Researcher: The target is a CobW C-terminal domain-containing protein from Bacillales: MSHTHLFDFEKASQSAGWIKELNEEHTPETEQYGIASFVYRRKRPFHPERLMNWLENWPVEVVRAKGFVWLAPWNDWGILLSQAGTSISIQAAGRWMASYPEEDIQQLLQEEETWGEKWDDTYGDRLTELVLIGIDMNADDIERSLDECLLTDEEMKEDWTRFPNPFPSLLPSS

The starting nanobody, numbered sequentially along its chain, is: DVQLQASGGGSVQAGGSLRLSCVASQNISRFRAIGWYRQVPGSQRERVALILGDLTIYAGSVEGRFTISRDNAKNSIYLQMNNLKPEDSAVYYCRARSMKSYWGQGTQVTVSS

The two are predicted to dock like this:
Amino acid sequence: MSHTHLFDFEKASQSAGWIKELNEEHTPETEQYGIASFVYRRKRPFHPERLMNWLENWPVEVVRAKGFVWLAPWNDWGILLSQAGTSISIQAAGRWMASYPEEDIQQLLQEEETWGEKWDDTYGDRLTELVLIGIDMNADDIERSLDECLLTDEEMKEDWTRFPNPFPSLLPSS
Amino acid sequence: DVQLQASGGGSVQAGGSLRLSCVASQNISRFRAIGWYRQVPGSQRERVALILGDLTIYAGSVEGRFTISRDNAKNSIYLQMNNLKPEDSAVYYCRARSMKSYWGQGTQVTVSS
């Protein structure tokens, strides 16, 4: 299948793999520094203003993060979020397969067994999956703060393009 | 400890321009977020312009009229404000964030009709 801007679910899944390797290579040095990691995974989009506030006040204990976010105004697109130190980058990574016509989705699911194993009946391949690495980090507190950025059940029913949106366009200009 | 010194405010007539400056006591390249916020008495402080990593963000009410910039060599953060409106009247605060937030003392902008 030839594609442009398609979201690659395999690349998102590989982000979690190096976290597993880090935990398996648990060394005295990482224990001494209090270094830990976890994966934040939710099948629910972020509200743009609440996510911007979270990014603006990024938890200082989180020193690296990378992954894909589902951001309500860009429902068709996987957004790559990457943070290291003071550098934060946010950009479109490709379209969710779930944003394509139903006939194309059904053909892909029939032809590729791995897609069927990952496919959610309601959301398809749309998700947020962030790998976070921190020092003396409380994963429960961080997850709670990110969960507060997710759309509520009531907001899920609204027109997402009408939410106040502080982000500039994250899409390619062409 | 970081000190931020804001300046450049004043009174102008609607349609005029002002340039705000904020000088930091340390190298501003170390901050994750640098920005300008404004507040009128009795209201909450609102984000006006923000540099966050590779992103530059503006409030909708100022987009196209205001420009945030920085000069790392001078440890300075700027806000160029063009086509000012009476609704832009406020105290403007610069902010820099790293391990914690540092705020300037504020500079008053007053736009008359």

Modeller: Every structure and binding outcome here is a computed prediction, not a measurement.

Researcher: The first design is L50H, in CDR2, where the leucine rests against target E56. How does it fare?

Modeller: It is expected to reduce affinity sharply, so the starting nanobody remains the incumbent. H50 hydrogen-bonds to target E56, but the binder's Y37 stops packing on that glutamate. The polar ring may disturb a closely fitted spot.

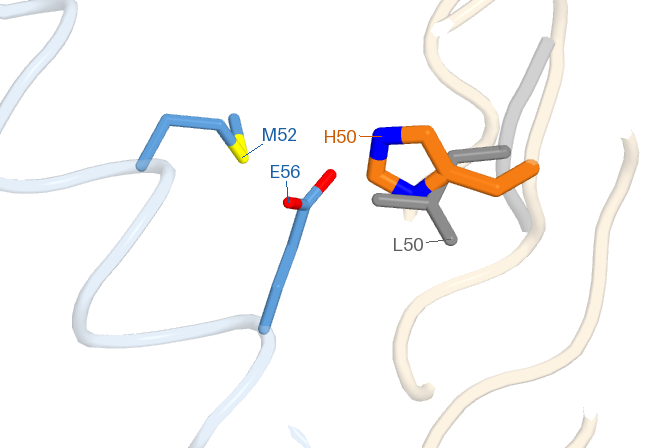
L50H near target M52 and E56, with the old side chain gray, the new one orange and target residues blue. These views use one predicted model apiece and draw its polar contacts as dashes; the text goes by what most predictions agree on, which may be fewer bonds.

Researcher: What about S29E, R32N, L55S and I57R? In CDR1, S29 grazes target T86 and R32 packs against it. In CDR2, L55 lies on target I90 and F167, and I57 on target M52 and P166.

Modeller: That comes out far behind in the prediction, with no reliable binding pose. Putting polar groups on a hydrophobic patch is a plausible cause, though no mutation is isolated.

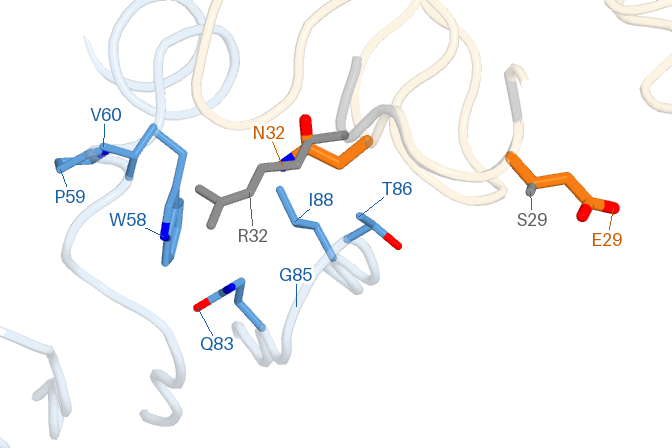
R32N and S29E, overlaid on the incumbent's pose, with target residues including W58, G85 and T86.

Researcher: And G53T? This CDR2 glycine only brushes target T86 and I88.

Modeller: Predicted affinity falls steeply. T53 packs on target S87 and hydrogen-bonds to the backbone of target I88, but the binder's D54 loses its backbone-to-backbone bond with that residue. A side chain here probably pushes the loop out of place.

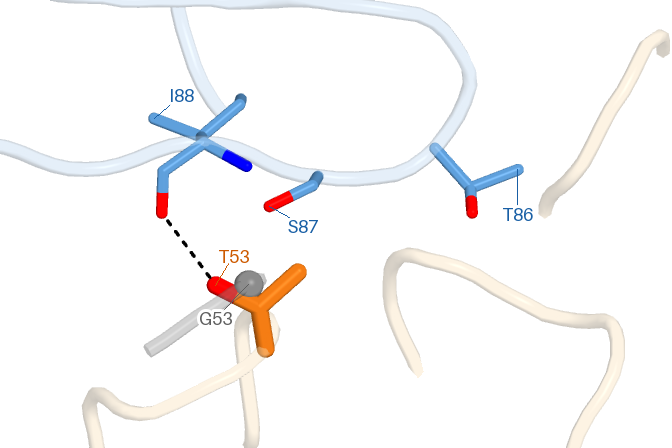
G53T beside target T86, S87 and I88.

Researcher: F31Y adds a hydroxyl to a CDR1 ring that hardly reaches target T86. What happens?

Modeller: The prediction is about level with the incumbent, which stays. Y31 is just as peripheral, so the hydroxyl seems to have little to engage.

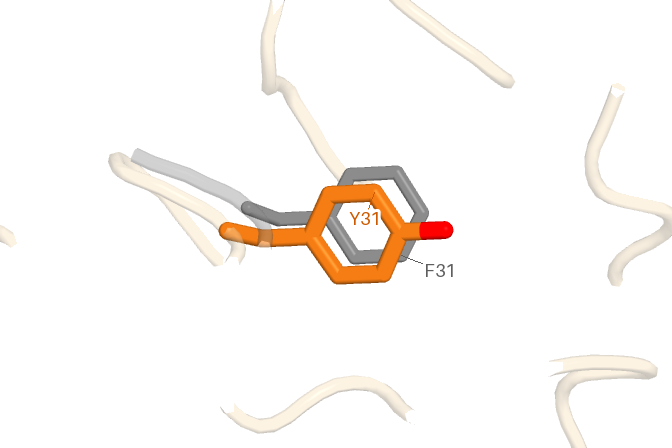
F31Y, with no target residue close enough to draw.

Researcher: Take S29D, L55A, T56S and R97K. S29 skims target T86, L55 covers target I90 and F167, and T56 skims target P168. In CDR3, R97 packs on target N57 and bonds to the backbone of target W58.

Modeller: A large loss of affinity is expected, and no convincing pose emerges. Trimming the leucine or removing arginine's guanidinium could each contribute.

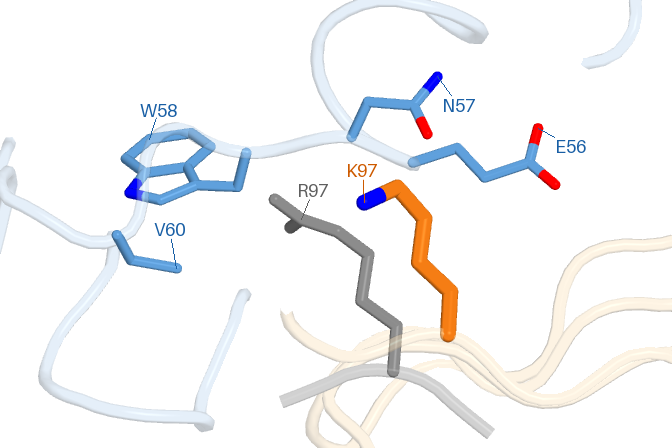
R97K with target E56, N57, W58 and V60.

Researcher: How about R32N, G53Y, R95N and R97Q? R32 and G53 adjoin target T86, and R97 holds target N57 and W58. R95, in CDR3, forms a salt bridge with target E56 and a hydrogen bond with target N57.

Modeller: This design lands far behind in the prediction and cannot be placed confidently. Lost positive charge and a ring replacing the glycine are both suspects.

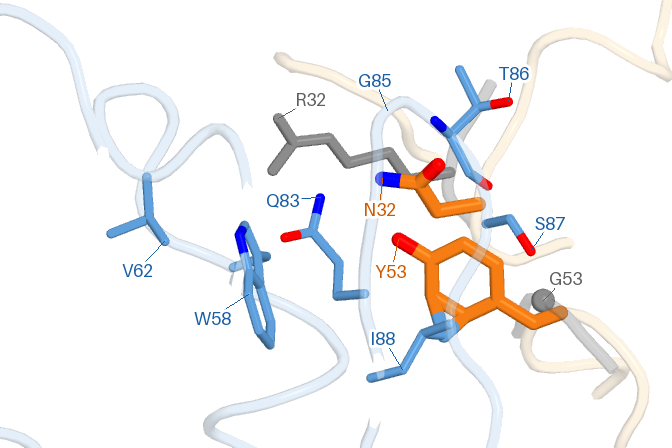
R32N and G53Y with target residues including W58, T86, S87 and I88.

Researcher: Consider D54G, T56V, R95Y and S98G. D54 pairs its backbone with target I88, and R95 bridges to target E56. T56 and CDR3's S98 lightly touch target P168 and V60, respectively.

Modeller: Together they are expected to reduce affinity. G54 keeps the backbone bond, and V56 and G98 remain marginal. Y95 packs on and hydrogen-bonds to target E56, but cannot form the salt bridge, which may explain part of the loss.

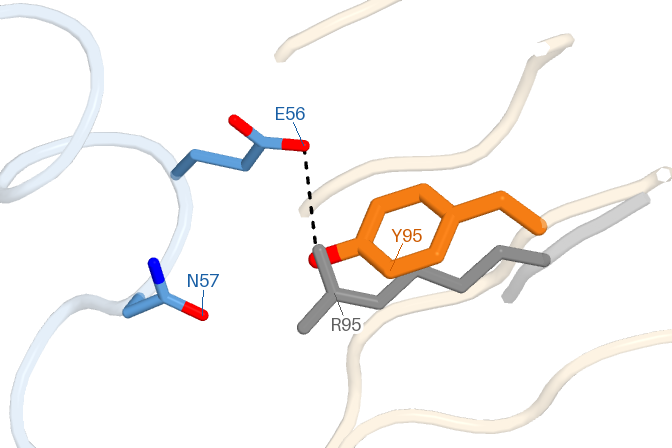
R95Y beside target E56 and N57.

Researcher: What of F31Y, G53I, I57V and R97K? F31 and G53 graze target T86, I57 sits on target M52 and P166, and R97 engages target N57 and W58.

Modeller: The prediction puts it far behind. Y31 drifts off the target, V57 keeps the same partners, and K97 loses the bond to target W58. I53 packs against target Q83, T86, S87 and I88, while the backbone pairing of the binder's D54 disappears. That echoes G53T and suggests crowding.

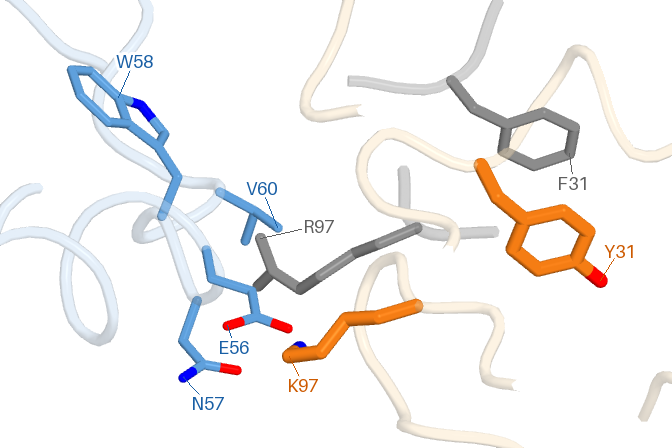
R97K and F31Y with target E56, N57, W58 and V60.

Researcher: And G53P alone, at the glycine bordering target T86 and I88?

Modeller: It is expected to reduce affinity greatly, leaving no dependable pose. Threonine, tyrosine, isoleucine and proline all appear in designs far behind, so the loop likely needs glycine's small size or backbone freedom.

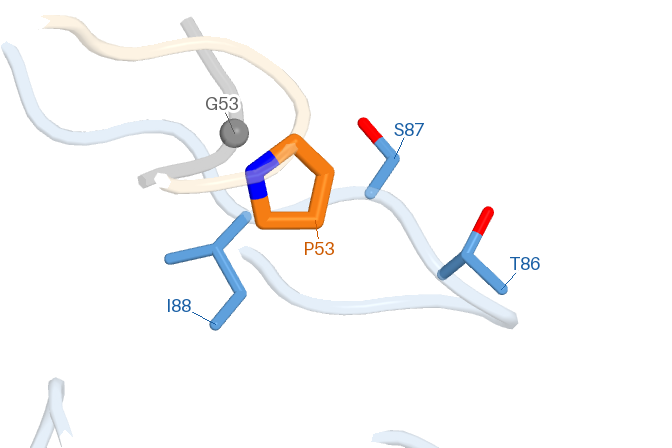
G53P beside target T86, S87 and I88.

Researcher: Next come R30K, R32V and A33P in CDR1, plus D54G. R30 skims target T86, R32 packs on it, A33 skims target E56, and D54 pairs with target I88.

Modeller: Predicted affinity drops heavily, and the pose is uncertain. Proline might distort the end of CDR1, but there are no trustworthy contacts to explain the result.

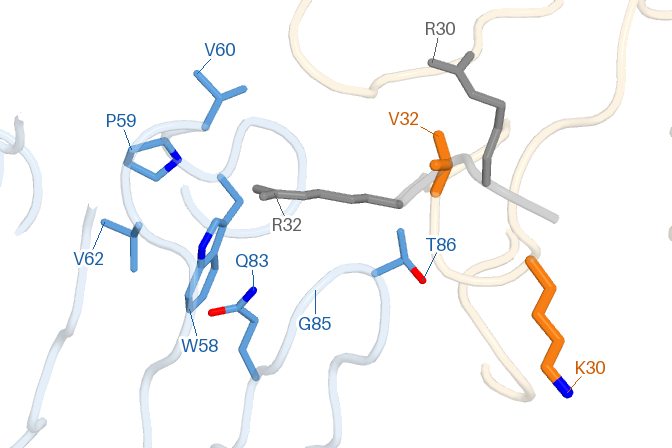
R32V and R30K, overlaid on the incumbent's pose, with target residues including W58, V60 and T86.

Researcher: How do R30S, R32N, I57T and R97F do? R30 and R32 face target T86, I57 meets target M52 and P166, and R97 meets target N57 and W58.

Modeller: They come out behind in the prediction. N32 and T57 hydrogen-bond to the backbones of target G85 and P166, respectively. F97 packs on target N57 and W58 without arginine's hydrogen bond, and the binder's Y37 loses its packing on target E56. The new bonds apparently fail to compensate.

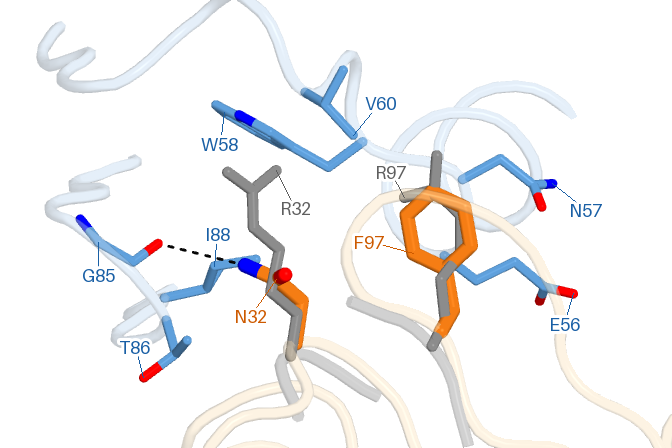
R32N and R97F with target residues including N57, W58, G85 and T86.

Researcher: What about R30M, where the arginine scarcely meets target T86?

Modeller: Expected affinity is essentially unchanged, and the incumbent stays. M30 makes equally faint contact, suggesting that this charge matters little.

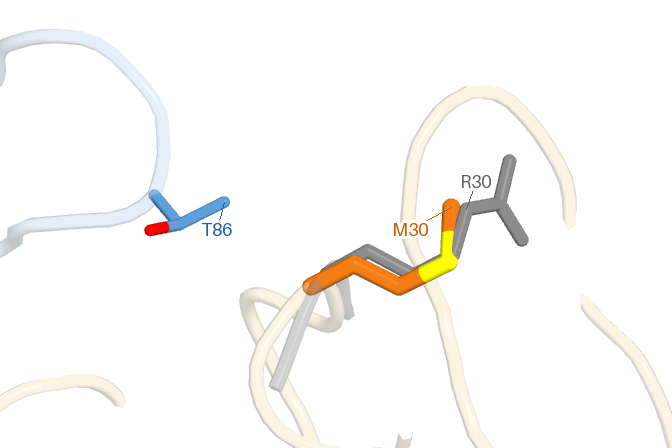
R30M near target T86.

Researcher: D54F changes the residue whose backbone pairs with target I88. What is the result?

Modeller: It trails far behind in the prediction. F54 retains the backbone bond, so the contacts don't explain the loss. A bulky hydrophobic ring may suit this turn poorly.

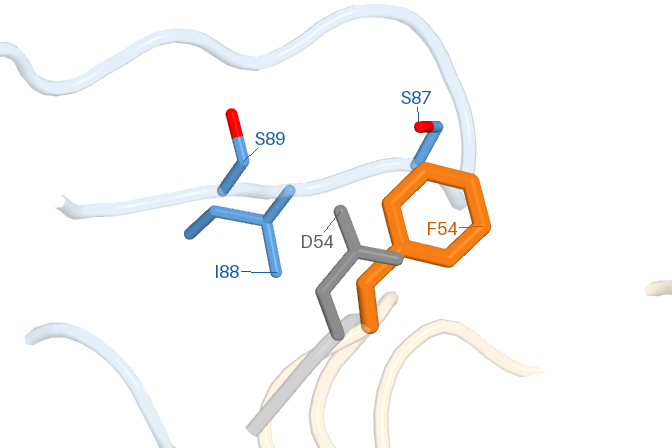
D54F beside target S87, I88 and S89.

Researcher: And R95E, at the arginine that bridges to target E56 and hydrogen-bonds to target N57?

Modeller: It is expected to reduce affinity severely, and no credible pose remains. A glutamate here would likely repel target E56. With asparagine and tyrosine also appearing in losing designs, this position seems to need positive charge.

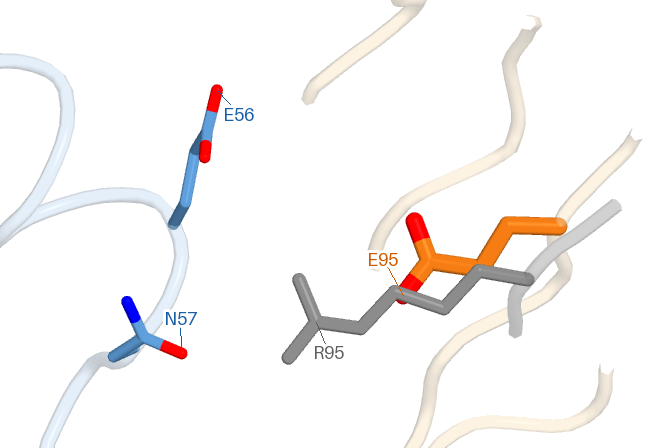
R95E beside target E56 and N57.

Researcher: Now take R30P, F31P, L52I and I57F. R30 and F31 brush target T86. CDR2's L52 packs on target L55 and I88, and I57 on target M52 and P166.

Modeller: The set is expected to reduce affinity. I52 trades target I88 for E56, F57 trades target P166 for P168, and P31 has no stable contact. Altered hydrophobic packing or a stiffer CDR1 could be responsible.

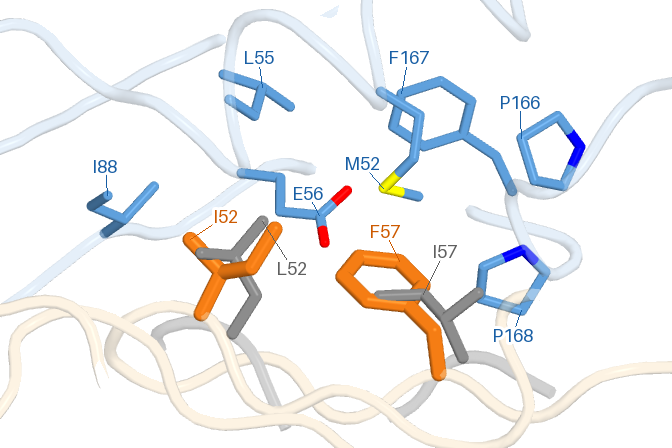
L52I and I57F with target residues including M52, L55, I88, P166 and P168.

Researcher: What about F31M, R32H, L52I and D54T? F31 grazes target T86 and R32 packs on it, L52 rests on target L55 and I88, and D54 pairs with target I88.

Modeller: That design comes out behind in the prediction. M31 stays peripheral, and H32 hardly reaches target T86. I52 adds contact with target E56, and T54 adds a bond to the backbone of target I88. Reduced packing at binder position 32 may outweigh those gains, but no mutation is isolated.

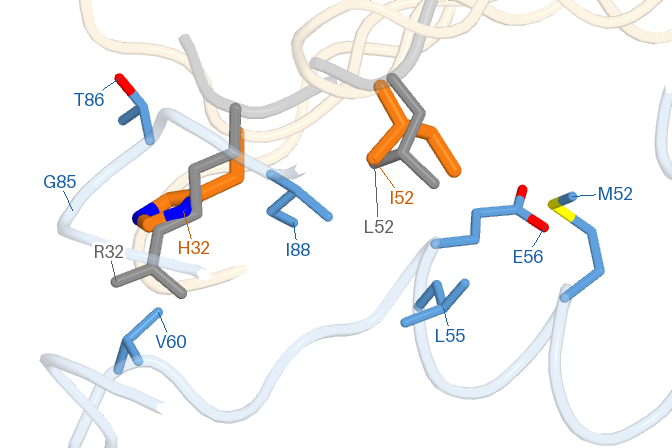
R32H and L52I with target residues including L55, E56, T86 and I88.

Researcher: How does S98G do alone? The serine only skims target V60.

Modeller: It is expected to enhance affinity, and this design becomes the incumbent. G98 is just as marginal, so its own contacts don't explain the gain. Glycine may let CDR3 settle more comfortably. The earlier loss in a design containing S98G therefore probably arose from the accompanying mutations.

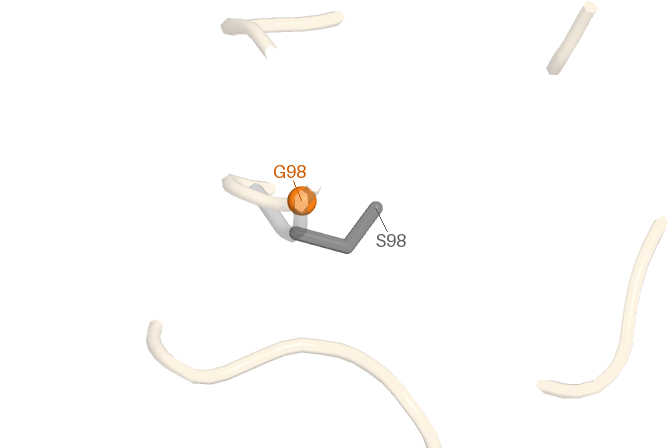
S98G, with no target residue close enough to draw.

Researcher: On that incumbent, consider R32M, D54N, I57V and M99L. R32 now packs on target W58 and T86 and bonds to the backbones of target P59, V62 and G85. D54 pairs with target I88, I57 lies on target M52 and P166, and CDR3's M99 brushes target V60.

Modeller: This comes out ahead in the prediction, and all four mutations are kept. M32 gives up the hydrogen bonds but packs on target W58, Q83, T86 and I88. N54 exchanges the backbone pairing for packing on target S89 and a bond to the backbone of target I90. V57 keeps the same partners, and L99 remains peripheral. Elsewhere, the binder's R47 gains packing on target M52 and its L55 reaches target L170, while its L50 leaves target E56. A flexible hydrophobic methionine plausibly suits the surface between target W58 and I88, but no single mutation can be credited.

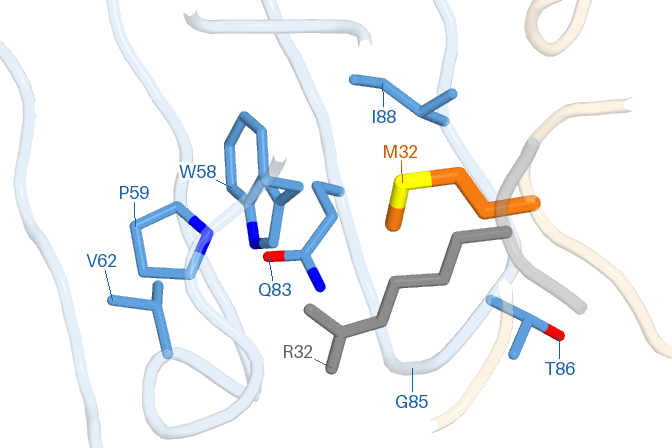
R32M with target residues including W58, Q83, T86 and I88.

Researcher: Which design is best overall?

Modeller: That last one, carrying R32M, D54N, I57V, S98G and M99L. It is far ahead of the start in the prediction, with a confidently modelled interface. Its sequence is: DVQLQASGGGSVQAGGSLRLSCVASQNISRFMAIGWYRQVPGSQRERVALILGNLTVYAGSVEGRFTISRDNAKNSIYLQMNNLKPEDSAVYYCRARGLKSYWGQGTQVTVSS

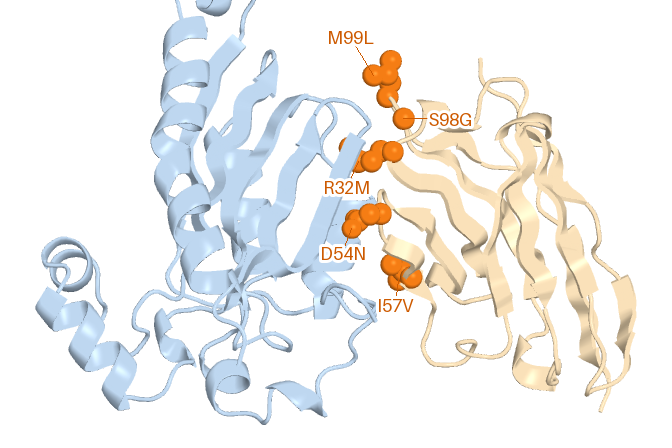
The final complex, with the target pale blue, the binder pale orange and side chains that differ from the start as orange spheres.

Researcher: What does this target want from a binder?

Modeller: The predictions favor positive charge facing its acidic helix. The binder's R95 and framework R47 form salt bridges with target E56, R47 also bridges to target E49, and framework Y37 hydrogen-bonds to target E56. Beside them, R97 holds target N57 and the backbone of target W58.

They also favor aliphatic side chains on the neighboring hydrophobic surface: the binder's L52 on target L55 and I88, its L55 on target I90, F167, P168 and L170, its V57 on target M52 and P166, and its M32 between target W58 and I88. Glycine is preferred at binder positions 53 and 98, and the best design has a small polar asparagine at 54, bonded to the target's strand. Positions 30 and 31 tolerate the single mutations tried.

The predictions argue against replacing G53, or placing histidine at binder position 50, phenylalanine at 54 or negative charge at 95. Less directly, they disfavor shrinking the binder's L55 or replacing R97. An added hydrogen bond is not by itself a sign of better predicted affinity.